Reading an antibody's interface with a RelE/StbE toxin

An arginine in a loop marks this site on a Streptococcus addiction module toxin of the RelE/StbE family. The site also takes in a loop lysine and a helical surface of aromatic, aliphatic and charged side chains.

Target sequence: MDYKVRFTEQARQDLDDIFIYYSTEFSENIAKKVITRLQQTSNLLMFSPEGGINFDHKIGYSLYQGNSLRMIVSKQYLLFYLIHEKEVHILRIINSRTDYLNQLDHLFQHIQD

Starting antibody Fv: VH: QVQLQESGPGLVKPSETLSLTCTVSGFSVSSYENHWVRQAPGKGLEWLGVISPSGITSYNTPFTSRLTISVDTSKNQFSLKLSSVTAADTAVYYCARDKFLILDHWGQGTLVTVSS VL: EIVLTQSPDFQSVTPKEKVTITCRASQSVFVDLHWYQQKPDQSPKLLIKYADVLSSGIPSRFSGSGSGTDFTLTINSLEAEDAATYYCQQYDIDTVTFGQGTKLEIK

Numbering runs sequentially along each chain rather than by an antibody scheme. Antibody residues are labelled heavy or light, and all others belong to the target. Every structure here is computed, and effects on binding are estimated by scoring the modelled interfaces, not by experiment.

1. What does heavy I102Y do in CDR-H3? Prediction: it is expected to give a weaker binder than the start. The isoleucine rests against target F26, whereas the tyrosine variant cannot be placed with confidence. A larger ring with a polar tip may fit poorly beside that phenylalanine.

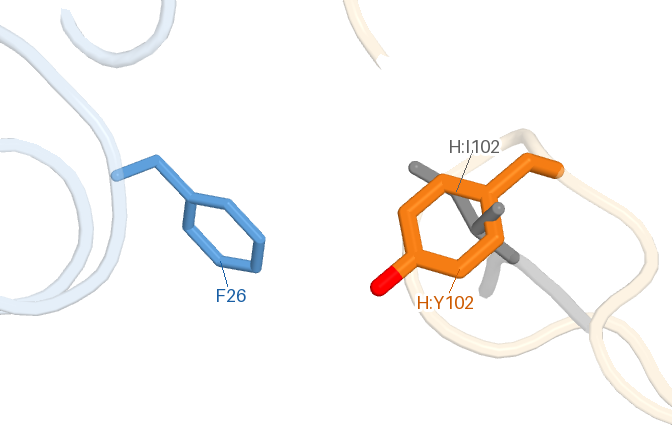
Heavy I102Y beside target F26, with the old side chain gray, the new one orange and target residues blue. Each close-up shows one of several predicted models, with close polar atoms joined by dashes; the discussion ignores those that don't recur across predictions.

2. How does heavy D98W fare in the same loop? Prediction: modelled affinity decreases. The aspartate forms a salt bridge with R97, the target's loop arginine. Tryptophan yields no reliable binding geometry, plausibly because it removes the negative charge while adding considerable bulk.

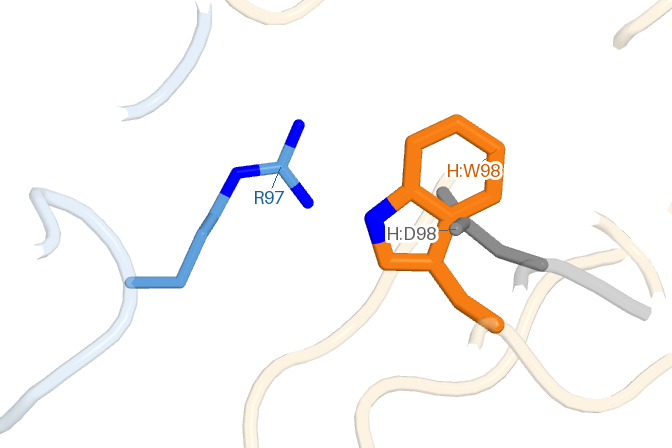
Heavy D98W with target R97.

3. What follows from light D52E, which lengthens an acid in CDR-L2? Prediction: the variant is inferior by the score. Aspartate pairs with K33 on the target's helical surface, and with glutamate the complex becomes uncertain. Since the charge is unchanged, reach or flexibility probably matters.

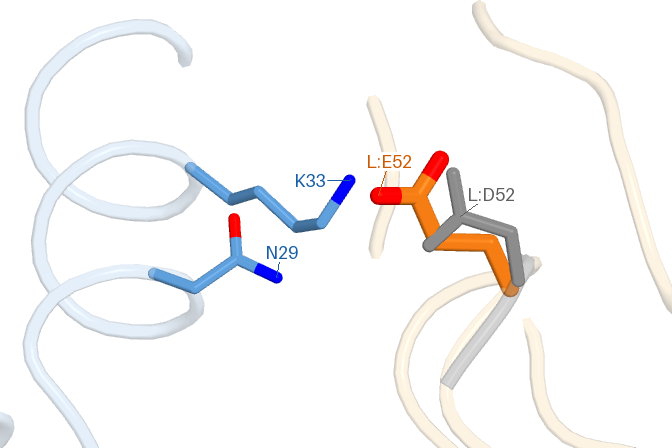
Light D52E laid onto the earlier design's pose, with target N29 and K33.

4. How does CDR-L1 respond to light V31D? Prediction: the swap is expected to diminish binding. Valine lies against K33, and no dependable model emerges for aspartate. An acid near lysine can look attractive, but much of a lysine is hydrocarbon, which may be what this position needs to meet.

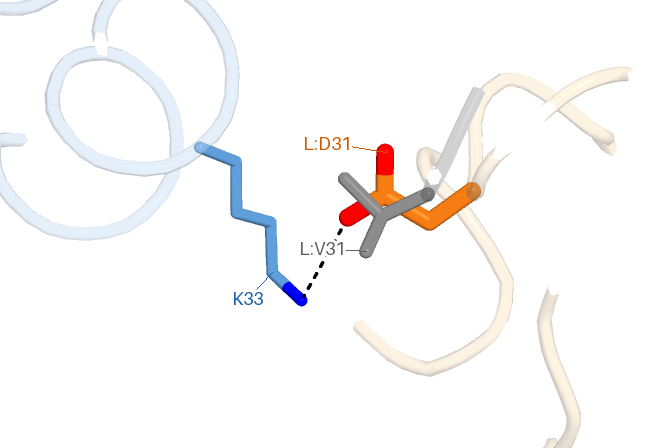
Light V31D with target K33.

5. Does light V29Q, also in CDR-L1, make a difference? Prediction: computed affinity decreases, so the start remains the current lead. This valine only grazes K75, yet the glutamine variant has no clear placement. The contacts do not explain the loss, though the valine might support the loop's shape.

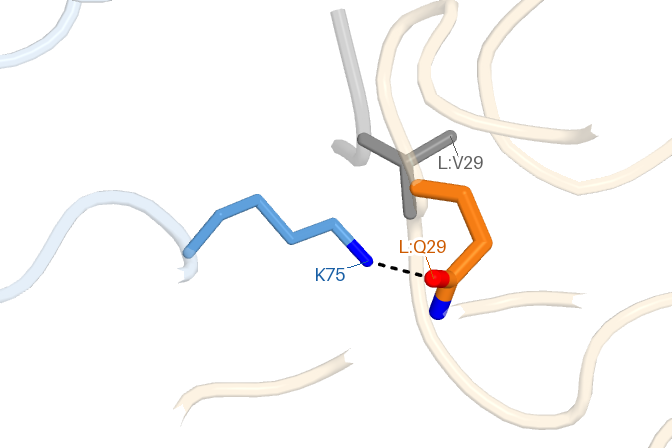
Light V29Q with target K75.

6. What happens when heavy E33W trades an acid for an aromatic in CDR-H1? Prediction: modelled affinity increases greatly, and this variant becomes the current lead. Glutamate both touches R97 and forms a salt bridge with it. Tryptophan keeps only the packing, while light Y91 stops packing against R97. A broad ring may suit the arginine's flat, charged end through a cation–π interaction, outweighing the lost bridge.

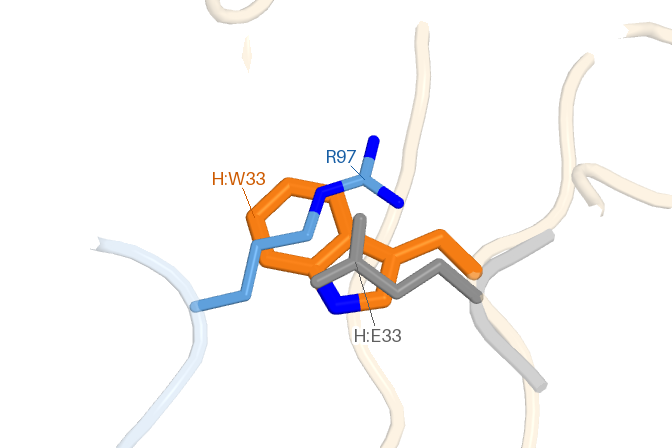
Heavy E33W with target R97.

7. With heavy W33 in place, what does light D52E do? Prediction: it is expected to be highly damaging. The salt bridge to K33 gives way to a hydrogen bond with N29 and packing against I30. Elsewhere, light F30 exchanges Q40 for K33, light D32 loses its packing on R37 and bridges to K75, light K49 leaves I30, and heavy L101 reaches R97. The longer acid seems to shift the interface into a poorer arrangement.

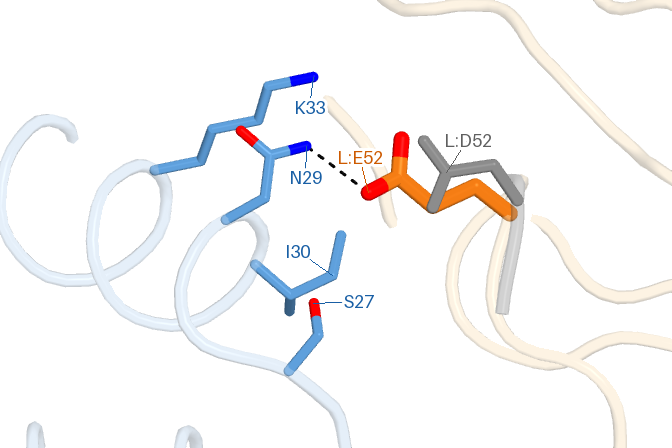
Light D52E with the old binder laid onto the new pose, showing target S27, N29, I30 and K33.

8. Does branching matter in the CDR-H3 swap heavy L101I? Prediction: the variant is far inferior to the current lead by the score. Leucine sits against Q76, but its isomer leaves the docking unresolved. Moving the branch closer to the backbone may crowd the loop or spoil the side chain's reach.

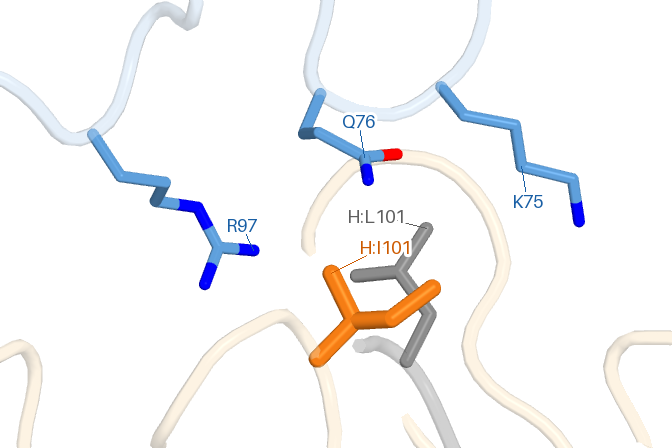
Heavy L101I with target K75, Q76 and R97.

9. What comes of heavy D98Y? Prediction: modelled affinity decreases sharply. Tyrosine cannot supply aspartate's salt bridge to R97, and its position is uncertain. Both aromatics tried here lose ground, suggesting that this approach to the arginine calls for a small acid, even though heavy position 33 benefits from a ring.

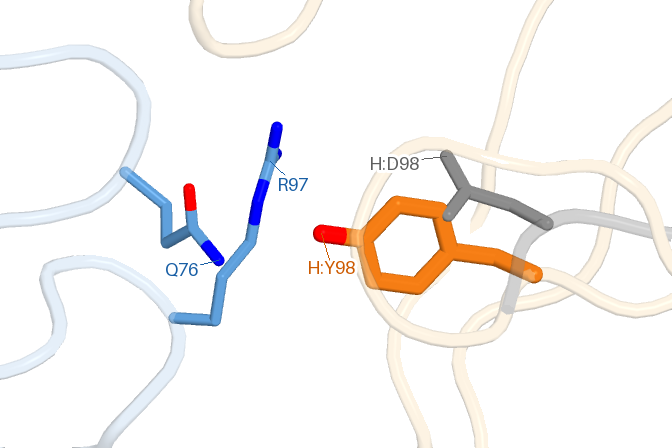
Heavy D98Y with target Q76 and R97.

10. How does light I93P play out in CDR-L3? Prediction: it is expected to boost binding, and it joins heavy E33W in the current lead. Isoleucine contacts V73, while proline meets both V73 and K75. The added packing may help, as may proline's restriction of the loop backbone.

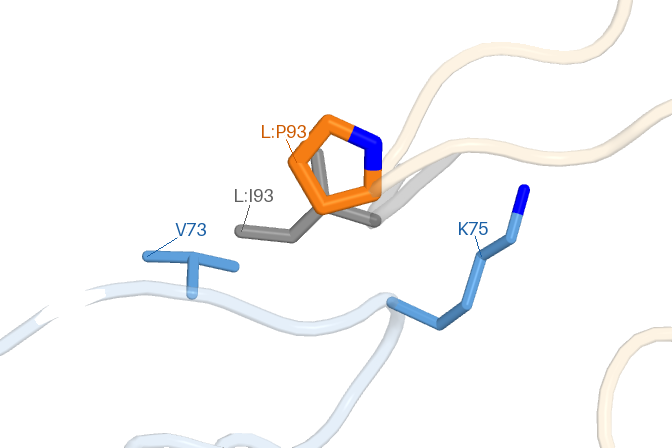
Light I93P with target V73 and K75.

11. What if light Y50H changes the ring in CDR-L2? Prediction: the variant is expected to be a much weaker binder. Tyrosine spreads across I30, K33 and V34, whereas histidine gives no trustworthy arrangement. The smaller, more polar ring probably covers this largely nonpolar patch less well.

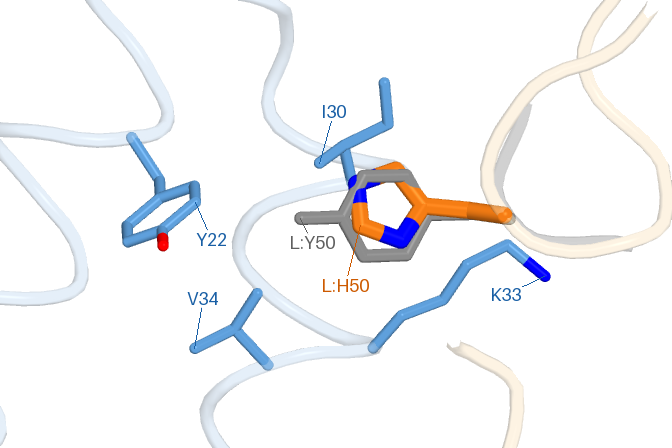
Light Y50H laid onto the earlier design's pose, with target Y22, I30, K33 and V34.

12. What is the effect of heavy K99G in CDR-H3? Prediction: computed affinity decreases steeply. In the current lead, lysine forms a salt bridge with E25 and leans on F26. Glycine has no side chain for either role, and the model settles on no convincing complex. Extra loop flexibility could add to the cost.

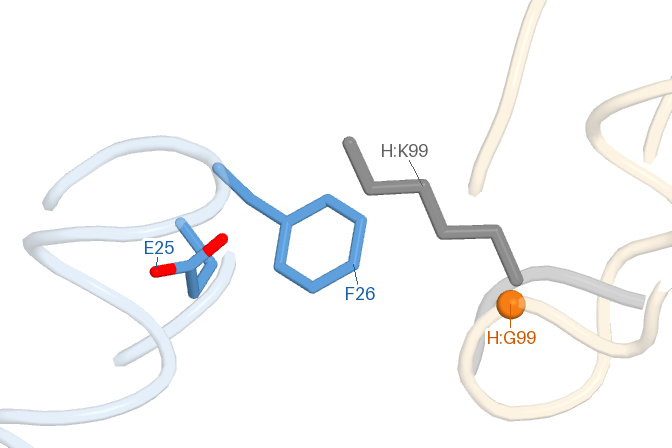
Heavy K99G with target E25 and F26.

13. How does heavy W33Y compare? Prediction: it is expected to be tolerated, with about the same score, so the current lead keeps tryptophan. Both rings lie against R97. Their similar performance suggests that an aromatic face matters more than any feature peculiar to tryptophan.

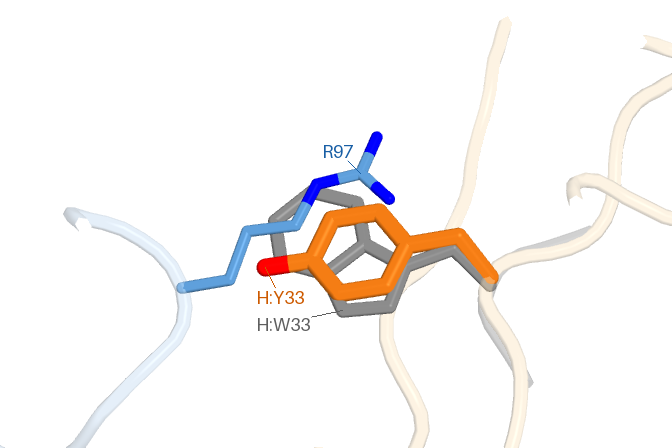
Heavy W33Y with target R97.

14. What does heavy I102Y do alongside heavy W33 and light P93? Prediction: it is expected to diminish binding greatly. Isoleucine still touches F26, and the tyrosine variant again cannot be docked reliably. A loss in both backgrounds points to a local preference for the smaller aliphatic side chain.

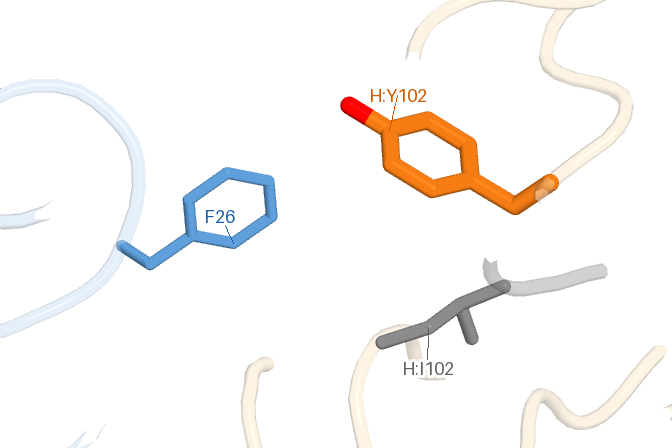
Heavy I102Y with target F26.

15. What results when light Y91A removes a ring from CDR-L3? Prediction: the variant is far superior by the score and becomes the current lead. Tyrosine's hydrogen bond to R97 disappears, but the backbone hydrogen bond to K75 survives. Light Q90 gains a hydrogen bond to K75, light F30 reaches T36 and light Y50 reaches F26, while light K49 leaves I30. Shedding bulk may let the other residues settle more favorably.

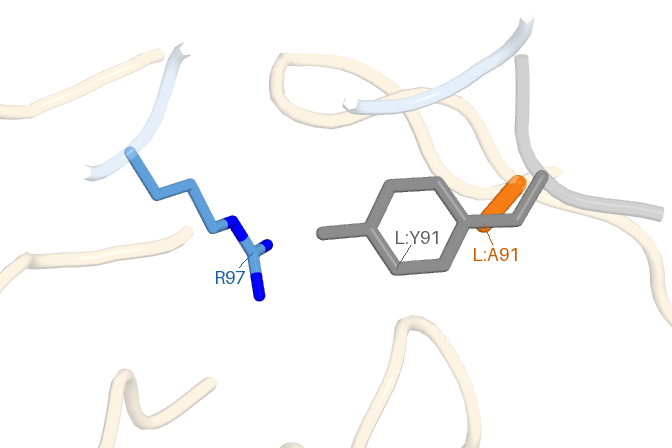
Light Y91A with target R97.

16. What results when heavy W33S removes a ring from CDR-H1? Prediction: the swap is expected to be severely damaging, and tryptophan stays. Its ring packs against R97, while the serine variant's placement is in doubt. Serine is probably too small to cover the arginine, consistent with tryptophan outperforming glutamate and tyrosine matching tryptophan.

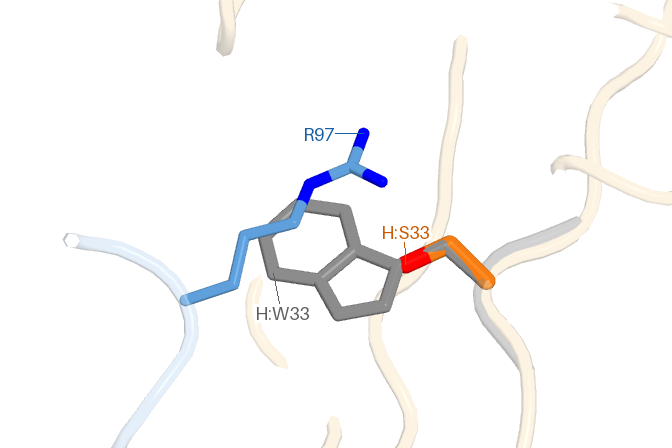
Heavy W33S laid onto the earlier design's pose, with target R97.

The best design of the series carries heavy E33W + light Y91A + light I93P. It is expected to be a much stronger binder than the start, and its interface is modelled with confidence.

Final sequence: VH: QVQLQESGPGLVKPSETLSLTCTVSGFSVSSYWNHWVRQAPGKGLEWLGVISPSGITSYNTPFTSRLTISVDTSKNQFSLKLSSVTAADTAVYYCARDKFLILDHWGQGTLVTVSS VL: EIVLTQSPDFQSVTPKEKVTITCRASQSVFVDLHWYQQKPDQSPKLLIKYADVLSSGIPSRFSGSGSGTDFTLTINSLEAEDAATYYCQQADPDTVTFGQGTKLEIK

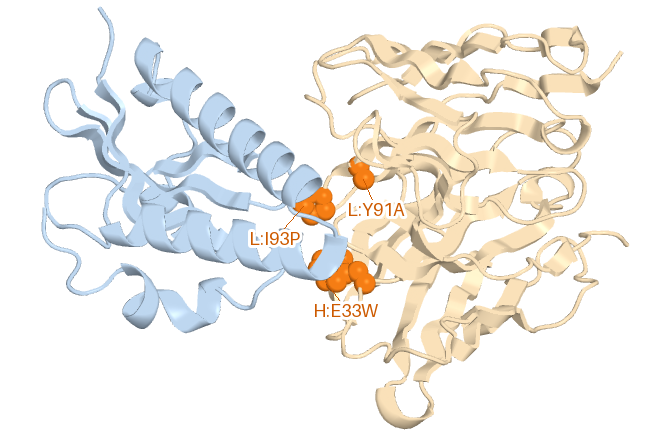
The whole final complex, with the target pale blue, the binder pale orange and side chains that differ from the start as orange spheres.

At the target's loops, the predictions favor meeting R97 with both an aromatic ring at heavy position 33 and an aspartate at heavy position 98. K75 takes hydrogen bonds from light Q90 and A91 and a salt bridge from light D92, while heavy L101 and light P93 pack against K75 and Q76. Alanine is preferred to tyrosine at light position 91, where the backbone bond needs no large side chain.

On the helical surface, the predictions favor nonpolar packing combined with matched charges. Heavy F100 covers Y21, Y22, E25 and F26, heavy I102 meets F26, and light Y50 spans F26, I30, K33 and V34. Light V31 rests on K33, and light F30 lies along T36, R37 and Q40. Salt bridges join heavy K99 to E25, light D52 to K33 and light D32 to R37.

The models argue against aromatics at heavy positions 98 and 102, stripping the side chain down at heavy positions 33 and 99, and more polar replacements for light V29, V31 and Y50. Even the conservative swaps light D52E and heavy L101I are predicted to diminish binding, so length and branching deserve as much care here as charge.